A minibinder against Crotalus ficolin-1-like protein

The starting design is a 79-residue minibinder that rests one loop against the strands of ficolin-1-like protein from Crotalus. Every structure and binding effect described here is computed rather than measured.

Target sequence, possibly a single domain: MNLLLGSLLLAGVCSLGDATNIPVMANFDNQRIAKAWYPLLSIPTGQLRSVQFHPFQLVAQPNGNLKYRIRVTKNGRCGTEDVMLNKQSQPGDYVTSVPSTLRFVETDYNTYFIAYITRGSGNLDTFLALAGTQPNVTPALETKFRTVANSLGVTGGILHSVLLATC

Starting binder: QRELRVGPDQYVIPASNDRGEAERVAAALRARYPATPITLLPPFFVSLYLIAVRVPDGPTAREVRRFIRRLLARIRARR

This is the structural model for those sequences.
Amino acid sequence: MNLLLGSLLLAGVCSLGDATNIPVMANFDNQRIAKAWYPLLSIPTGQLRSVQFHPFQLVAQPNGNLKYRIRVTKNGRCGTEDVMLNKQSQPGDYVTSVPSTLRFVETDYNTYFIAYITRGSGNLDTFLALAGTQPNVTPALETKFRTVANSLGVTGGILHSVLLATC
Amino acid sequence: QRELRVGPDQYVIPASNDRGEAERVAAALRARYPATPITLLPPFFVSLYLIAVRVPDGPTAREVRRFIRRLLARIRARR
């Protein structure tokens, strides 16, 4: 590889890096992540640039699995809608029974997590996201998110979520 | 184009971020295209419901988008 031309190509290739190269965090603990979360910030990497997000709960399941739970009005009553997150070979790497994936990148378990999410197969609705345990973005969370995104080569404007009211 | 190809056999179209609207869209599409598998995909982080449509023997993405747009306009006009 020509290093000078390769440096420009490597920088371009690194910037255009395959989404499957987003590393999963070490030592992920599905019990500690099991709480209510607000998706606050995102950087879209796919075709859709969604800004409306749903608060959710993660529920610990056996064998390192998680359940993603939202509250929705159904037939005039407030209920839940669940999606199973099936653990892959590495803890923190998940696929769903609908064609979606979630890979945990970083978390302190108490205030935020950062994850790489796909929705549908391929490059459909794909984004890096930060979720918090409080509904408000802070400067510290925005700085954390930008720092982690930069380290992953995920470049783009940060979108602030419009959180859907739940029942 | 807002439709997204999900492998060789199907595509995905945005429906609505309202569950009631999305369920009505899915039901109406199934009634209109009874031979075509139509799946309602729930939100995952993003509030948006999606419709997955099996091809090649089904409607085009353009036809489904037009159908959804017209149906949602009627639903919302009654609110």

In that loop, F44 lies among target Y68, L85, L102 and I117, and F45 among target F53, F56 and F127. Binder V46 touches target S50 and F53, while binder S47 hydrogen-bonds to the backbone of target Q52. Nearby, target E81 takes a salt bridge from binder R19 and a hydrogen bond from binder Y49. All edits below are to the binder.

Consider F45W. It is predicted to help binding. The larger ring keeps most of phenylalanine's neighbors and reaches target A129 and A131, while the pose shifts and a backbone hydrogen bond to target H54 disappears. Fuller occupation of a hydrophobic pocket may explain the gain. This becomes the working design.

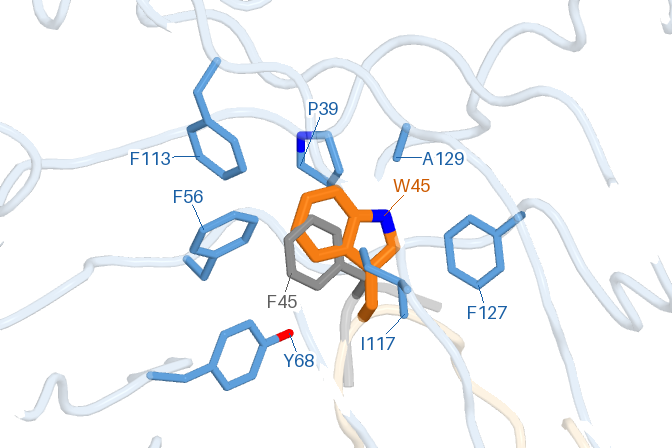
F45W, with the old side chain in gray, the new in orange, and target residues including F56, F127 and A129 in blue. Each close-up shows one of several predicted models, with close polar atoms joined by dashes; the text counts only contacts that most of the models share.

The predicted outcome of W45F with V46N is an improvement, and both edits carry forward. Phenylalanine returns to its pocket. Where valine only made packing contacts, asparagine also hydrogen-bonds to target R119 and D125. The design differs from the start only by V46N, so that edit accounts for the net gain, probably by pairing an amide with charged neighbors.

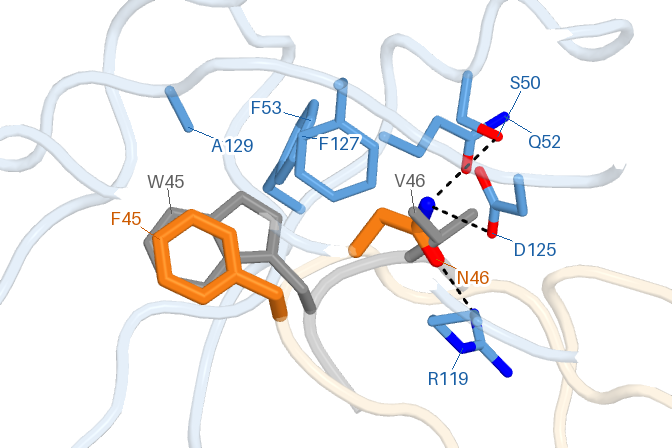
W45F and V46N with target F53, R119, D125 and F127.

The bottom line on F44W is much poorer predicted binding. Phenylalanine fits among target Y68, V83, L85 and L102, whereas the tryptophan design cannot be placed reliably. This pocket may lack room for an indole.

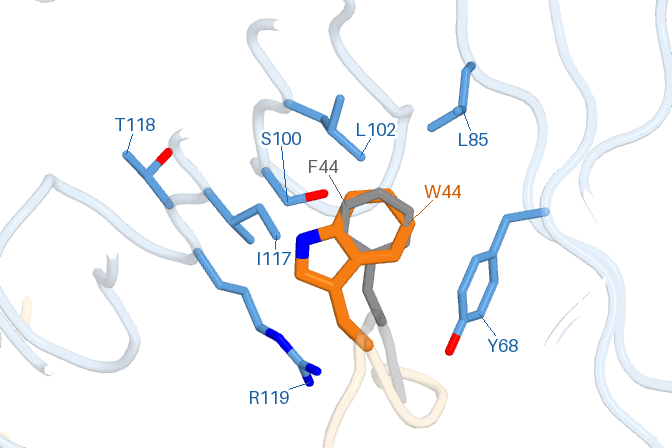
F44W with target Y68, L85, L102 and I117.

The expectation is that N46H with Y49P greatly weakens binding. Histidine keeps the hydrogen bond to target D125 but loses the one to R119, along with contact to target F53 and F127. Proline gives up tyrosine's bond to target E81 and may distort its strand. Either edit could be responsible.

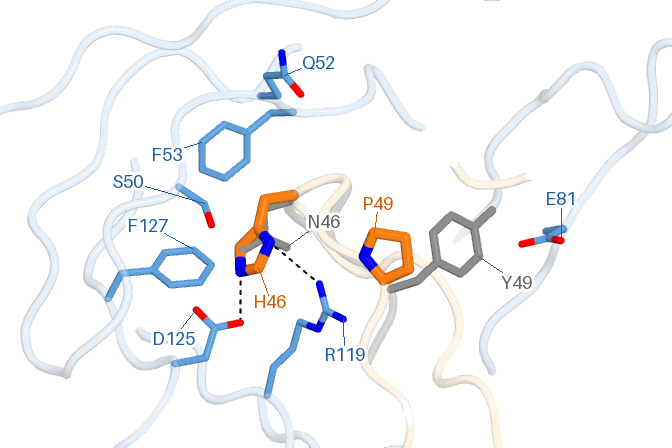
N46H and Y49P with target E81, R119 and D125.

With Q1R, E3R, R19K and F44Y, the binder is predicted to engage far less readily, and no dependable pose emerges. Binder Q1 and E3 had no steady contacts, while R19 paired with target E81. A hydroxyl may sit badly in the largely nonpolar pocket around binder F44, though its effect is not isolated.

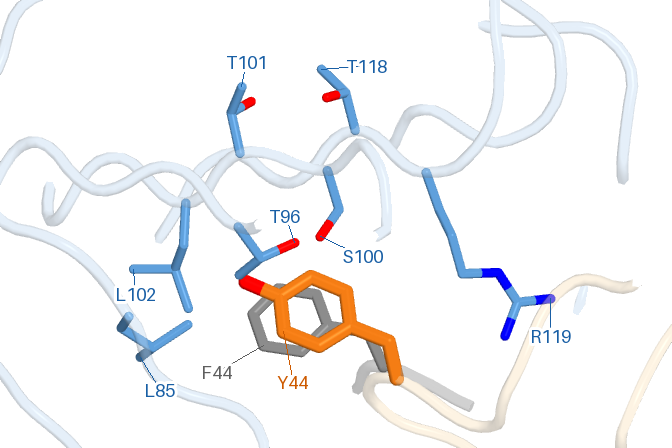
F44Y with target L85, T96, S100 and L102.

Take F44G with F45T. The pair is predicted to hurt binding severely, leaving the binder's placement uncertain. Both rings are removed from their hydrophobic pockets, and glycine and threonine presumably cannot replace the buried surface.

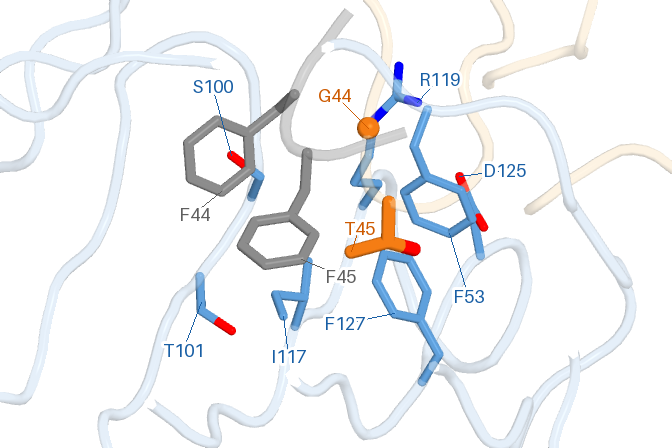
F44G and F45T laid onto the earlier design's pose, with target F53, I117 and F127.

The computed outcome of R2L, R19P, L48V and L50M is a loss. Binder L2 gains contact with target Q47 and L124, and V48 and M50 preserve the existing contacts with target R119. Binder P19 drops the salt bridge to target E81 and may disturb its helix, but the cause cannot be assigned.

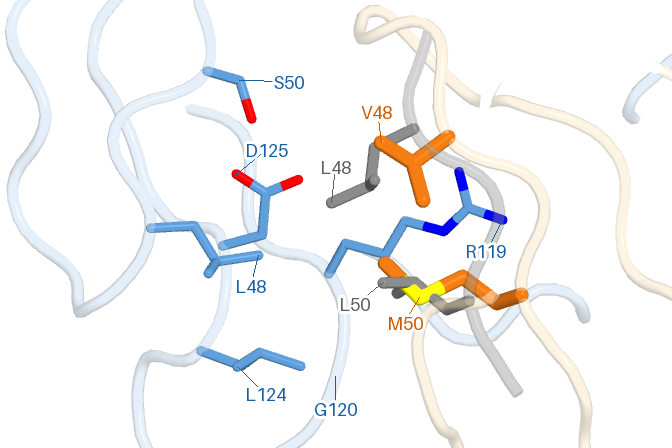
Binder L48V and L50M with target R119, G120 and L124.

For N46F, the bottom line is far poorer modelled binding. The ring lies against target L48, F53 and F127 but cannot make asparagine's hydrogen bonds to target R119 and D125. The backbone bond from binder L48 to target R119 also goes. This partly polar site seems ill suited to bulk.

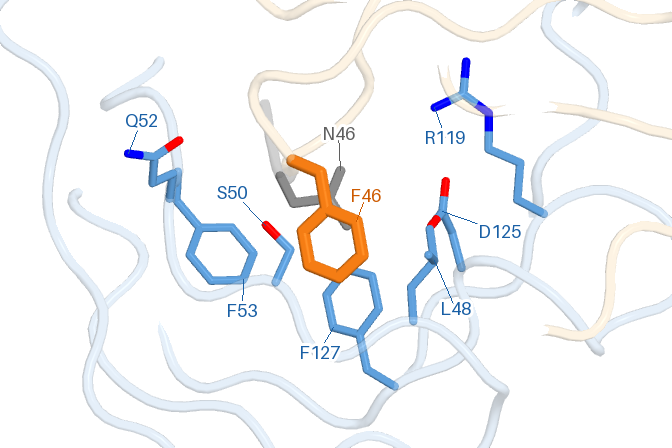
N46F with target L48, F53, R119, D125 and F127.

The prediction is that P43D sharply weakens binding, with no trustworthy pose. Proline only grazes target I70, E81 and V83, so its value may lie in shaping the loop. Aspartate could also be repelled by target E81.

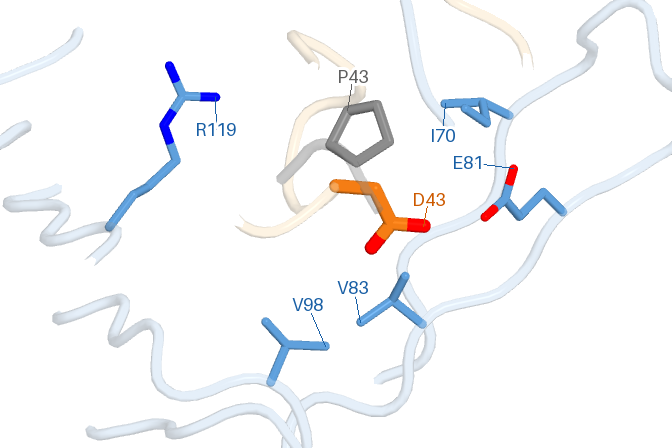
P43D with target I70, E81 and V83.

Carrying R19I, L41Q, P43A and Y49M, the design is expected to bind much less readily. It finds no settled position. The edits remove both side chains that bond to target E81, along with a loop proline and a leucine near target V98, and their separate costs are unknown.

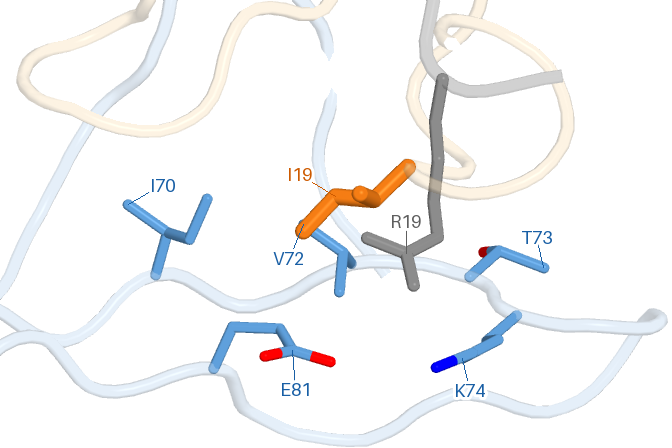
R19I with target V72, K74 and E81.

Turn to P14D with F44V. Together they are predicted to hurt binding badly, and the pose is unresolved. Binder P14 had rested on target L48, an unpromising partner for a charge, and valine is probably too short to fill the pocket of binder F44. Both may contribute.

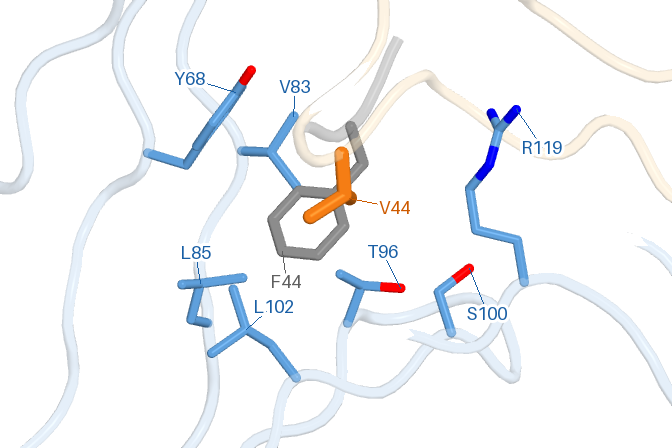
F44V with target Y68, V83, L85 and L102.

The modelled outcome of V6T, P43D, F44Q and S47D is a large loss, with no reliable placement. The replaced residues had touched target P99, the pocket around target L102, and the backbone of target Q52. P43D is already very costly alone, so little can be inferred about the others.

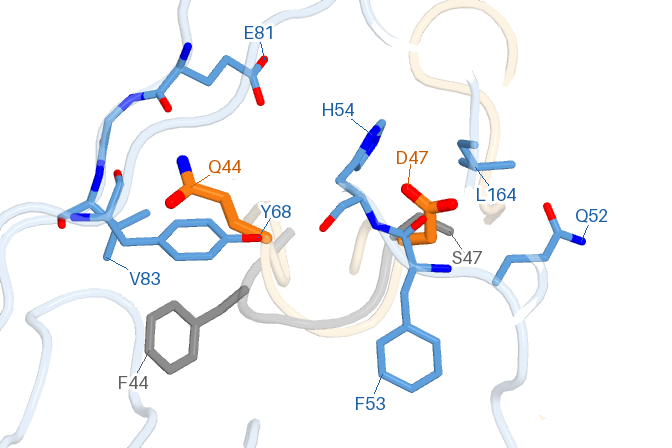
F44Q and S47D laid onto the earlier design's pose, with target Q52, H54, Y68 and V83.

The verdict on L41M is poorer predicted binding. Leucine brushes target V98 and P99, and methionine brushes target P99 and G120. Such faint contacts do not explain the decline.

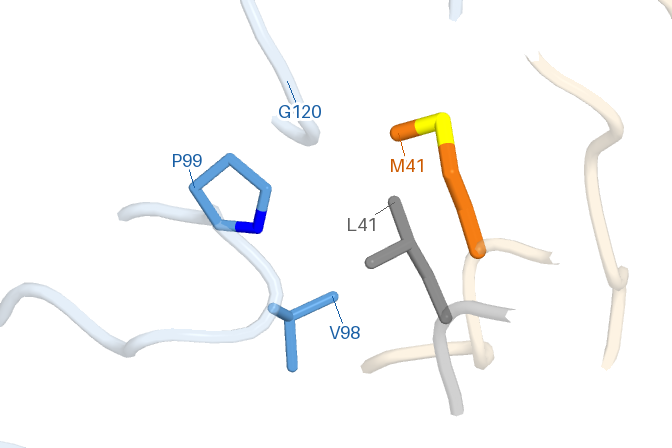
L41M with target V98, P99 and G120.

The expectation is that Q1M with L50V weakens binding considerably. Methionine finds target L48, but valine loses leucine's contact with target R119, and binder N46 loses its hydrogen bond to that arginine. Whether these changes cause so large a drop is unclear.

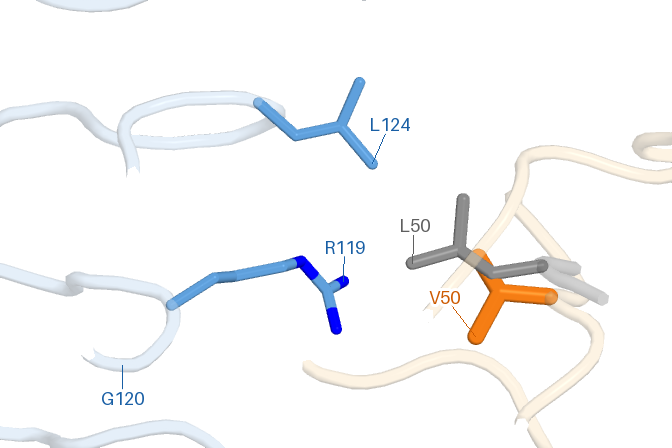
L50V with target R119, G120 and L124.

With E3P, N46T, L50A and R65S, the binder is predicted to engage more readily, and all four enter the working design. None makes a firm contact: T46 only skims the site where asparagine hydrogen-bonded, and A50 lets go of target R119. The pose shifts, however, so that binder R5 pairs its backbone with target S121 and binder P42 meets target E81 and V83. This reseating may underlie the gain, though no single edit can be credited.

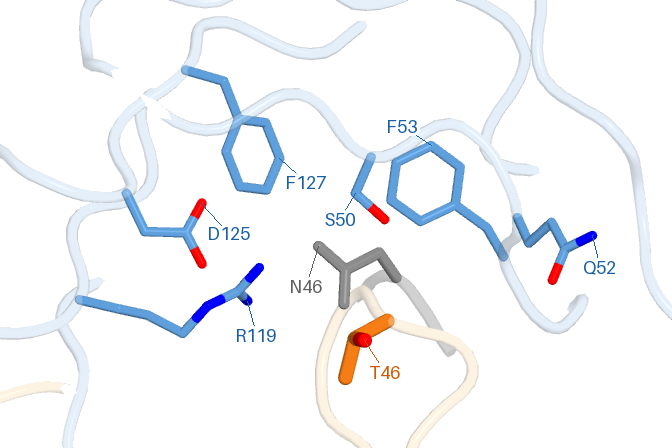
N46T with target S50, Q52, F53 and R119.

Consider R19H with E23D. The pair is predicted to help binding and is kept. Histidine still lies against target K74 but no longer holds arginine's positive charge beside it. Two salt bridges are lost, from binder R19 to target E81 and from binder E23 to target K74, while binder R2 gains a hydrogen bond to target Q47. Relief of repulsion may offset the losses, but the edits are not tested apart.

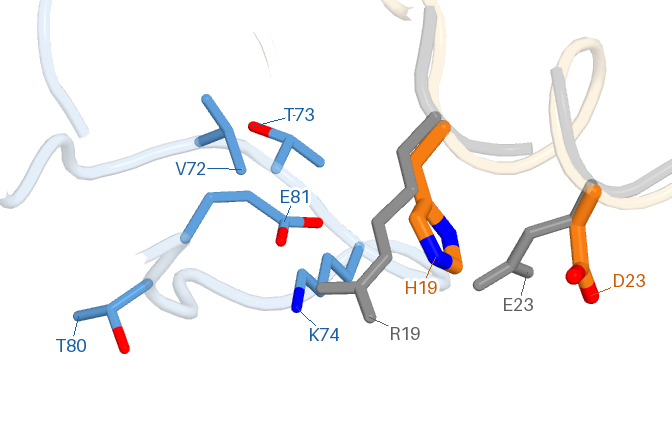
R19H and E23D with target V72, K74 and E81.

The predicted outcome of L4V with F45T is a loss. Valine loosens leucine's contact with target L124 and D125. Threonine touches target I117 and hydrogen-bonds to target R119, but abandons the target aromatics F53, F56, Y68 and F127. The emptied pocket is a plausible cause, although L4V may share in it.

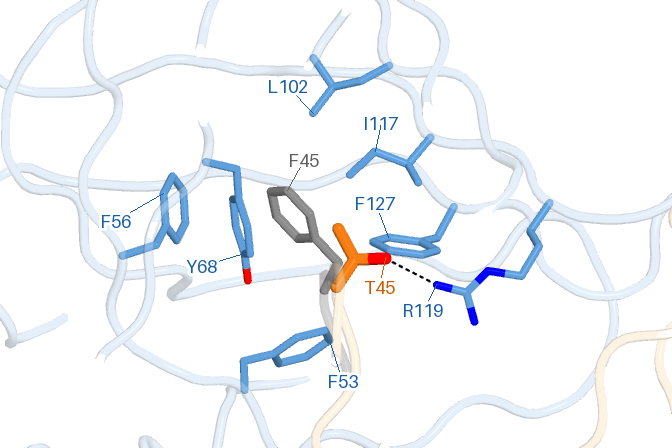
F45T with target F53, F56, Y68, I117 and F127.

The best design carries E3P, R19H, E23D, V46T, L50A and R65S relative to the start. It is predicted to bind far better than the starting design, and its interface is modelled with confidence.

Final binder: QRPLRVGPDQYVIPASNDHGEADRVAAALRARYPATPITLLPPFFTSLYAIAVRVPDGPTAREVSRFIRRLLARIRARR

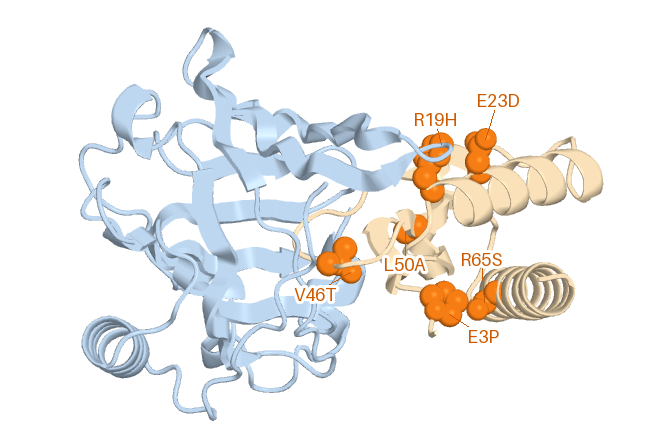
The final complex, with the target pale blue, the binder pale orange and side chains that differ from the start as orange spheres.

The predictions favor a loop that presents two aromatic rings to the target's hydrophobic pockets. Binder position 44 does best with phenylalanine, and every design replacing it fares far worse, although only tryptophan is tested alone. Position 45 accepts phenylalanine or tryptophan. Proline is favored at 43, leucine over methionine at 41, and a small polar residue such as asparagine or threonine at 46.

Around this core, the best design has backbone pairing from binder R5 and S47 to target S121 and Q52, and a hydrogen bond from binder Y49 to target E81. Salt bridges from binder positions 19 and 23 appear dispensable. The predictions argue against aspartate at 43, a larger ring at 44, a bulky residue at 46, and exchanging either aromatic anchor for a small side chain.